# Minibinder variants against a Marinicauda STAS/SEC14 domain-containing protein

The target is a STAS/SEC14 domain-containing protein from Marinicauda.

Target sequence: MDDLVLERSELGELNVFCVKLIGTNRYKESRANAEKLCDRLVRENRAGLLMDYTQCTLDHTTEQFAEIVTLFSARVPKSCVIAYVFAPENMMHALLMTKRLHQAGFTAGAFPVFEKAEEFLEERLS

Starting binder: DEIEEARERLYSIFTKLIDEGIDLDELLDKFDDKFFEQVQRVINYLKYKRNGNDDYEYLEDDSELEEDVNSIEEAIEEYLANQ

Predicted structure:
């Protein structure tokens, strides 16, 4: 059964890659997608990443989140600005993820609405 | 169901934060390591119960969930009261 759909787009003037996750994001899928995402950010020389989790259930242990952050830290330039959009049911994950990305040296933020994430990226990248 | 009740309480308190126009960077500054450890335990507990499997060390006592959820709610209520 295919529980997860990825919708890809971009904020073209800012050179930001956008991904909206719809459904349940399990660790195996998340790890595989994170590897592909890291490769894409580097290959396309993206200045930023926007991850939209507003329609996504995150199904990870906190150790599994830390592994994802370690992967990003190893592969993605620290100059890449990262923004999350969250819904109430995954705000705990957004808080934890943002905290860990800051500890890894990234500029990162999490927002309850897409427009705030876009403003954050504009402020940091323009 | 105590799992669903916990989800509903957390949904409610985090929705309240969002409705108040939160600044997530401020929250990261205000909340201490105890808060984030409780958040981590709750995340893992809810995942463990959802999947019924081996990914997280056993939480032996449902009162730990209740204690963590209460503490998270209290910390958020105190934050909101001081705005």
């Amino acid at each position: 059964m295919d529980d997860l759909v990825l919708e890809r787009s971009e904020l073209g003037e800012l050179n930001v890659f956008c991904v909206k996750l719809i459904g349940t994001n399990r660790y195996k899928e998340s790890r595989a997608n994170a590897e592909k995402l890291c490769d894409r950010l580097v290959r396309e020389n993206r200045a930023g990443l926007l991850m939209d989790y507003t329609q996504c259930t995150l199904d990870h242990t906190t150790e599994q989140f830390a592994e994802i952050v370690t992967l990003f830290s190893a592969r993605v330039p620290k100059s890449c600005v990262i923004a999350y959009v969250f819904a109430p049911e995954n705000m705990m994950h957004a808080l934890l993820m943002t905290k860990r990305l800051h500890q890894a040296g990234f500029t990162a933020g999490a927002f309850p609405v897409f427009e705030k994430a876009e403003e954050f990226l504009e402020e940091r990248l323009s | 169901d105590e799992i669903e009740e916990a989800r509903e309480r957390l949904y409610s308190i985090f929705t309240k934060l969002i409705d108040e126009g939160i600044d997530l960077d401020e929250l990261l500054d205000k909340f201490d390591d105890k808060f984030f450890e409780q958040v981590q335990r709750v995340i893992n507990y809810l995942k463990y119960k959802r999947n019924g499997n081996d990914d997280y060390e056993y939480l032996e006592d449902d009162s730990e969930l209740e204690e963590d959820v209460n503490s998270i709610e209290e910390a958020i209520e105190e934050y909101l009261a001081n705005q």

All structures and binding effects described here are predicted by computer rather than measured in a laboratory.

## The binder helices near target Met92 and Leu95

The first variant makes the binder swaps p.Val39Asn, p.Val42Ile and p.Asp55Glu, and ranks lower than the starting binder, which remains the parent sequence. In helix 3, Asn39 keeps valine's contact with target Met92, but Ile42 loses it as the pose shifts. Loop position 55 has no lasting target contact either way. A polar amide may suit the greasy methionine poorly.

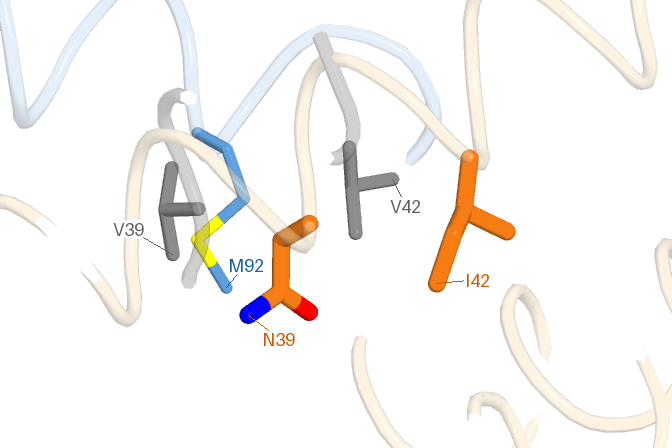
The swaps p.Val39Asn and p.Val42Ile near target Met92, with old side chains gray, new ones orange and target residues blue. These views use one predicted model apiece and draw its polar contacts as dashes; only those that persist from model to model count as bonds in the text.

Combining p.Leu24Ile, p.Phe36Ala and p.Gln40Asn gives a predicted loss. In helix 2, Leu24 meets target Leu95, Thr98 and Ala110, whereas Ile24 reaches only the first. Position 36 moves from target Lys99 to Leu96, and position 40 trades its hydrogen bond with target Arg100 for one with His93. Reduced hydrophobic coverage is a plausible cost.

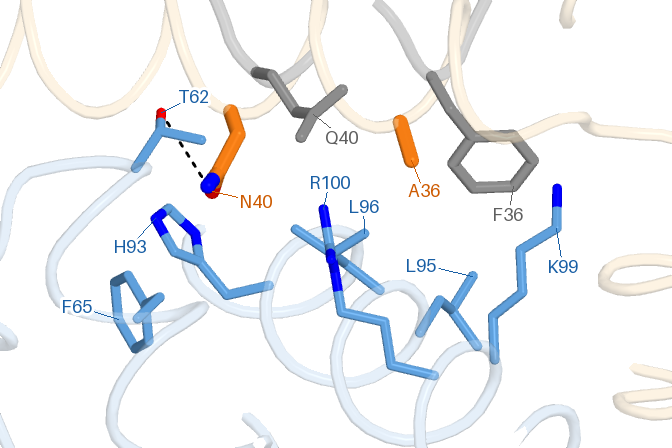
The swaps p.Gln40Asn and p.Phe36Ala with target His93, Leu96, Lys99 and Arg100.

With p.Leu24Gln and p.Leu27Val, predicted affinity decreases. Both original leucines rest against target Leu95, and neither replacement does. Gln24 gains a hydrogen bond to the backbone of target Ala110, apparently too little to repay the lost nonpolar contact.

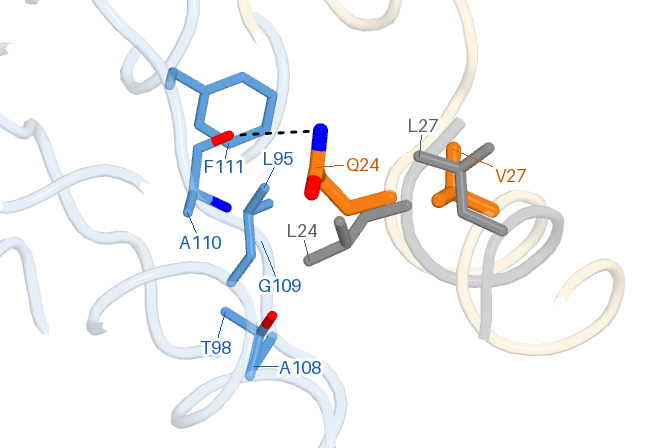
The swaps p.Leu24Gln and p.Leu27Val near target Leu95 and Ala110, with the old binder overlaid on the new pose.

The helix 1 pair p.Tyr11Lys and p.Phe14Leu comes out behind in the prediction. Tyr11 lies against target Pro88 and Glu89, and Phe14 against target Met91 and Met92. Their replacements only graze this patch in a shifted pose, suggesting that broad rings cover it better.

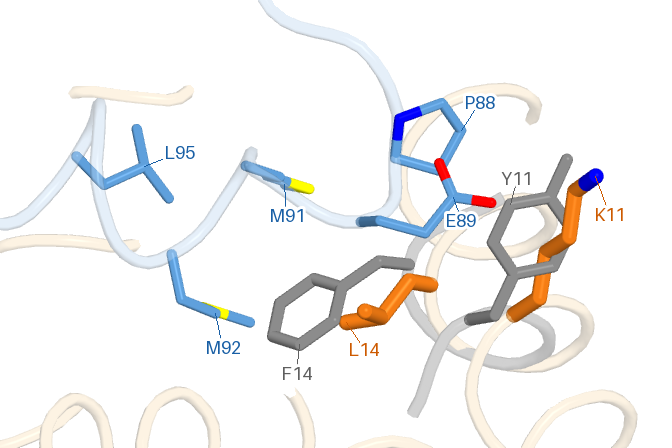
The swaps p.Phe14Leu and p.Tyr11Lys with target Pro88, Glu89, Met91 and Met92.

## Around target Thr62 and Pro88

A variant carrying p.Val39Tyr, p.Ile43Gln and p.Asn44Leu ranks lower. Tyr39 adds a hydrogen bond to the backbone of target Glu89, but Gln43 gives up target Thr62 and Met92, keeping only His93. The Leu44 side chain cannot reproduce asparagine's hydrogen bonds to target Thr62. Either loss could contribute.

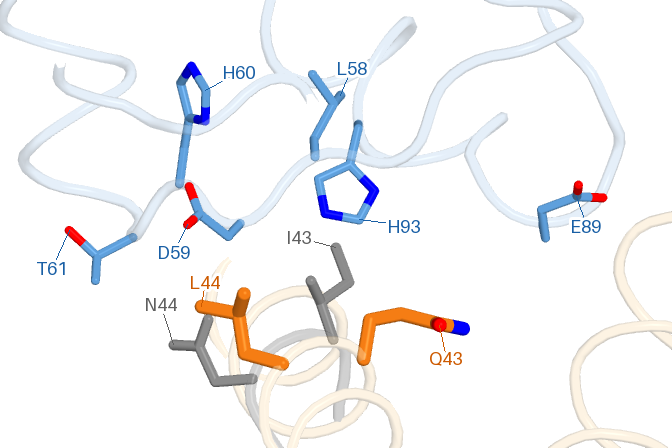
The swaps p.Asn44Leu and p.Ile43Gln near target Asp59, Thr61 and His93, with the old binder overlaid on the new pose.

Predicted affinity decreases with p.Ile18Gln, p.Asp25Glu and p.Asn44Gln. Ile18 sits among target Phe86, Pro88, Met91 and Pro112; glutamine keeps only the last two and is probably too polar for this patch. Position 25 loses its faint contacts, and position 44 shifts its hydrogen bonding from target Thr62 to Asp59.

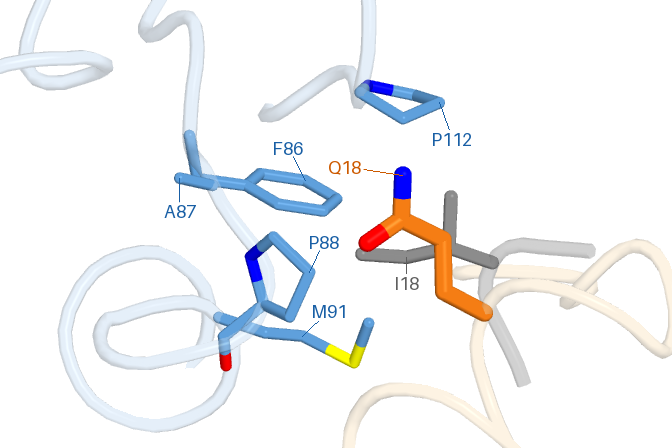
The swap p.Ile18Gln with target Phe86, Pro88, Met91 and Pro112.

The single swap p.Gln40Val gives a large predicted gain. In helix 3, Gln40 touches target Thr62 and Leu96 and hydrogen-bonds to target Arg100. Valine gives up that bond, keeps the other contacts and adds target Met92 and His93. The pose shifts, letting the backbones of binder Leu28 and Phe31 hydrogen-bond to target Lys99. A compact nonpolar side chain seems to seat the helix better here than an amide. This variant becomes the parent sequence.

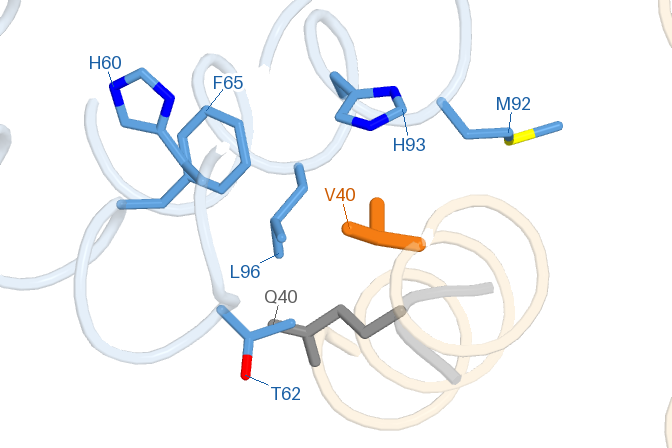
The swap p.Gln40Val near target Thr62, Met92, His93 and Leu96, with the old binder overlaid on the new pose.

## The target helix bearing Lys99

Together, p.Tyr11Phe, p.Asp32Glu and p.Phe36Tyr rank lower than the new parent sequence. Position 11 still meets target Glu89, position 32 still brushes target Lys99, and the ring at 36 still covers target Met92, Leu95, Leu96 and Lys99. These unchanged contacts do not explain the result, though a hydroxyl may be costly on that largely nonpolar surface.

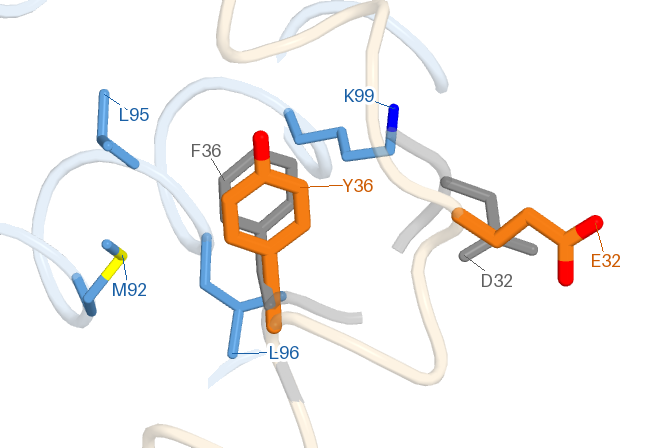
The swaps p.Phe36Tyr and p.Asp32Glu with target Met92, Leu95, Leu96 and Lys99.

The swaps p.Thr15Ala, p.Leu17Pro and p.Phe36Tyr bring a large predicted loss. Tyr36 again keeps phenylalanine's partners, while Ala15 loses a light touch on target Pro88 and Pro17 loses target Met91. Proline lacks a backbone amide hydrogen and may disrupt helix 1, but its effect is not isolated.

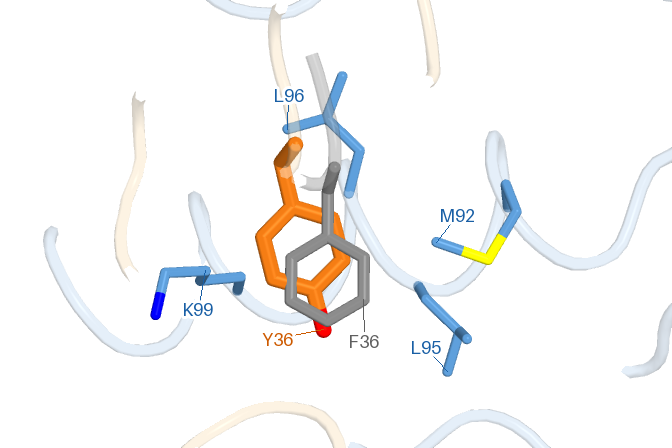
The swap p.Phe36Tyr with target Met92, Leu95, Leu96 and Lys99.

On its own, p.Phe31Ile comes out far behind in the prediction. This loop position keeps its backbone hydrogen bond to target Lys99, yet binder Glu37 loses its contact with target Leu96 and its salt bridge to target Arg100. The effect looks indirect: the ring may support the binder's own structure near helix 3.

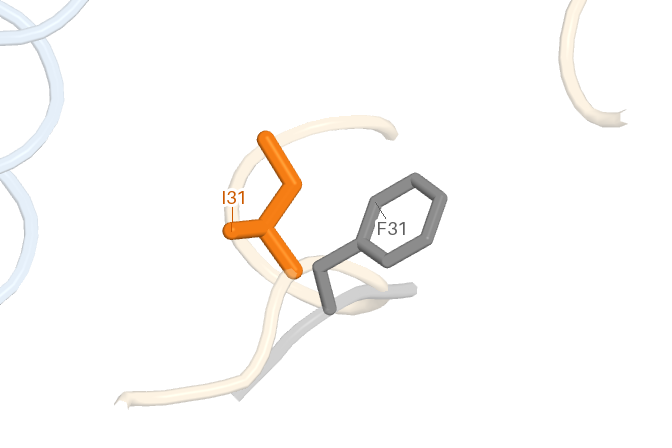
The swap p.Phe31Ile, with no target residue near enough to draw.

Pairing p.Leu28Val with p.Ile43Leu decreases predicted affinity. The shorter Val28 retains target Leu95 and Lys99 but no longer reaches Thr98. Leu43 keeps target His93 and loses target Met92, from which binder Val40 also withdraws. Thinner packing along the target helix may be responsible.

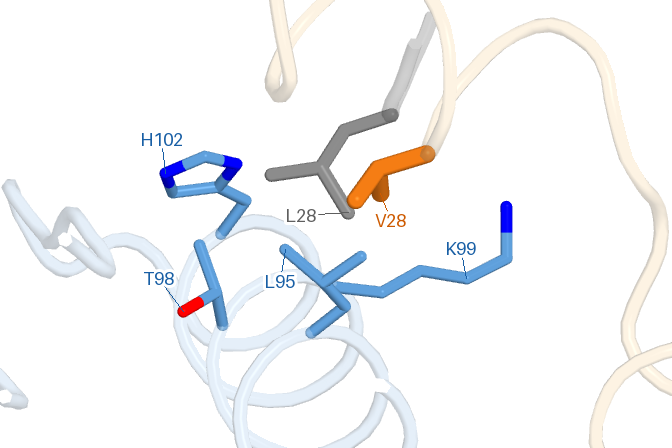
The swap p.Leu28Val with target Leu95, Thr98, Lys99 and His102.

The p.Phe36Met variant ranks lower. Methionine retains target Leu95, Leu96 and Lys99 but misses Met92, and binder Val40 loses target Leu96. A flexible chain apparently spans this surface less well than a flat nonpolar ring.

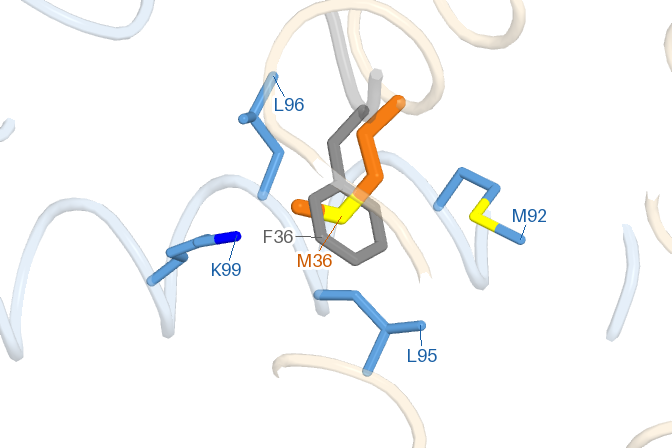
The swap p.Phe36Met with target Met92, Leu95, Leu96 and Lys99.

With p.Asp32Glu and p.Asp33His, predicted affinity is essentially unchanged. Loop position 32 skims target Lys99 as before. In helix 3, position 33 exchanges contact with that lysine for a hydrogen bond to target Gln103, seemingly an even trade. Neither swap is kept.

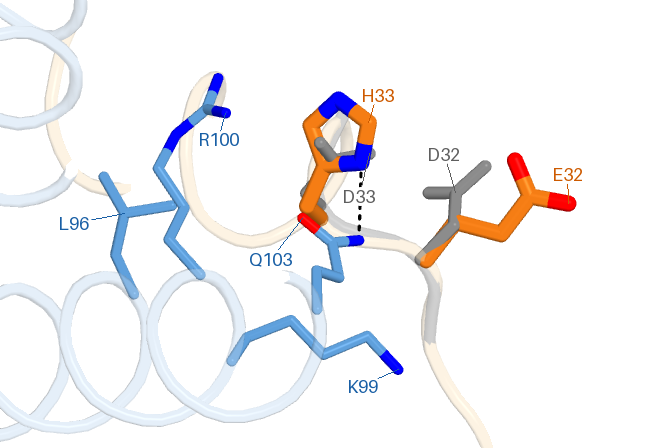
The swaps p.Asp33His and p.Asp32Glu with target Lys99, Arg100 and Gln103.

Next, p.Asp33Tyr ranks about level with the parent sequence and is not carried forward. Tyrosine extends the contact from target Lys99 to Arg100 and Gln103. Possibly offsetting this, binder Leu24 loses target Leu95, and binder Glu37 lies less snugly against target Arg100.

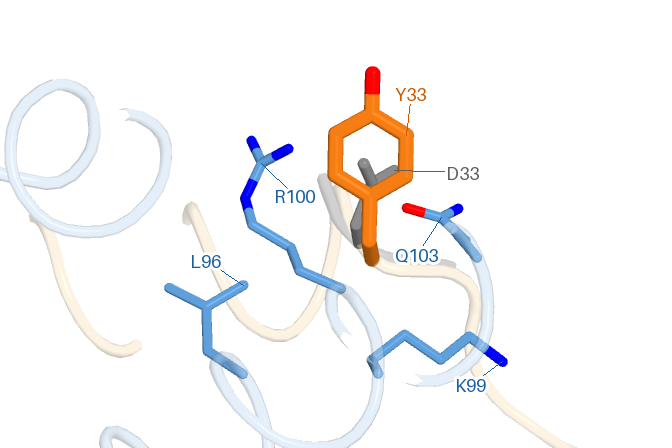
The swap p.Asp33Tyr with target Lys99, Arg100 and Gln103.

## The flanks, from target Phe86 to Asp59

The variant with p.Leu24Met and p.Lys47Arg comes out ahead in the prediction. In the current pose Leu24 meets target Phe86 and Leu95, and the longer methionine adds target Met91 and Ala110. Arg47 preserves lysine's contact with target Thr57 and its hydrogen bond to the target Leu58 backbone, adding a salt bridge to target Asp59. Either fuller packing or charge pairing could account for the gain, and both swaps enter the parent sequence.

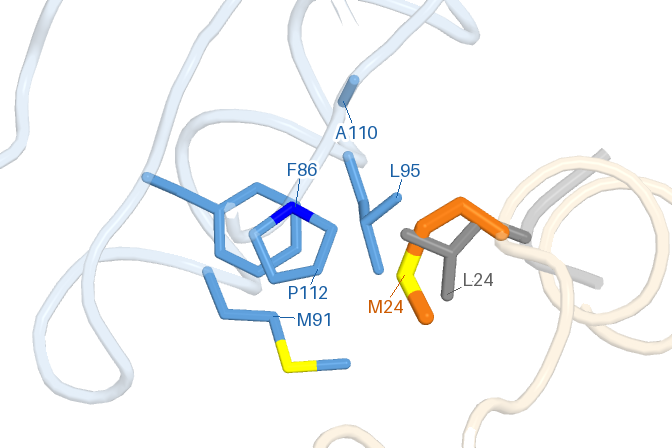
The swap p.Leu24Met with target Phe86, Met91, Leu95 and Ala110.

Adding p.Asp33Val, p.Arg41Asn and p.Ile43Leu increases predicted affinity, and all three are kept. Val33 drops a hydrogen bond to target Gln103 and lies along target Lys99 and Arg100. Asn41 loses arginine's hydrogen bond to target Thr62, and Leu43 only brushes target Met92 and His93, where isoleucine sits firmly. Binder Val40 now reaches target Phe65, hinting at closer seating, but the contacts do not clearly explain the gain.

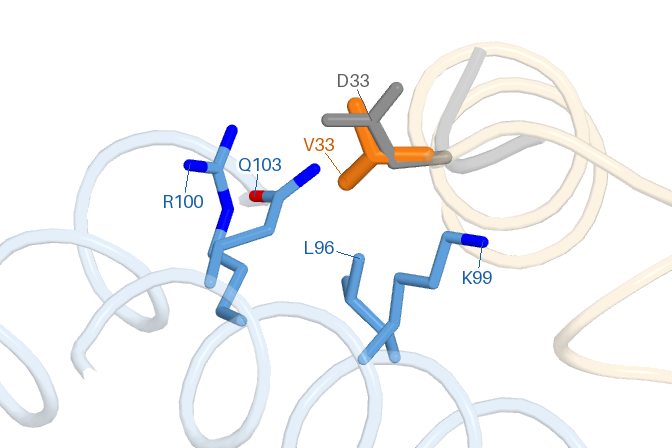
The swap p.Asp33Val with target Lys99, Arg100 and Gln103.

The swap p.Tyr48Lys leaves predicted affinity about the same. A salt bridge replaces tyrosine's hydrogen bond to target Asp59, suggesting that either interaction serves here. The parent sequence keeps Tyr48.

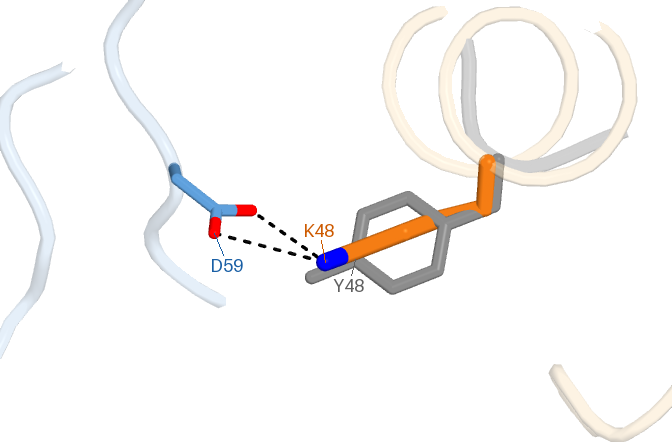
The swap p.Tyr48Lys with target Asp59.

## The whole interface

The best design carries p.Leu24Met, p.Asp33Val, p.Gln40Val, p.Arg41Asn, p.Ile43Leu and p.Lys47Arg. It ranks far higher than the starting binder, and its interface is predicted with confidence.

Final binder: DEIEEARERLYSIFTKLIDEGIDMDELLDKFDVKFFEQVVNVLNYLRYKRNGNDDYEYLEDDSELEEDVNSIEEAIEEYLANQ

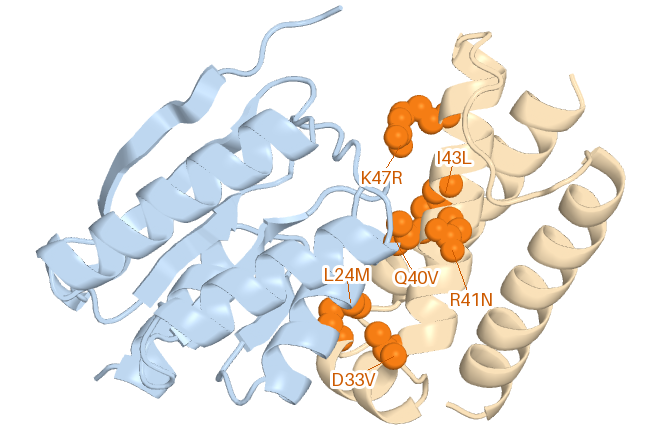
The final complex, with the target pale blue, the binder pale orange and side chains changed from the start as orange spheres.

The predictions favor nonpolar coverage of target Met91, Met92, Leu95 and Leu96. Single swaps give the clearest evidence, supporting a compact valine at binder position 40, phenylalanine at 36 and, probably for structural support, phenylalanine at 31. Combined swaps suggest keeping aromatic rings at binder positions 11 and 14 and sizeable hydrophobic side chains at 17, 18, 24 and 28.

Around this core, the favored design pairs binder Glu37 with target Arg100, binder Arg47 and Tyr48 with target Asp59, and binder Asn44 with the target His60 backbone. Binder positions 33 and 48 tolerate different chemistries. The predictions generally disfavor shortening the core hydrophobic side chains or making them polar, even when a hydrogen bond is gained, and they caution against proline in helix 1.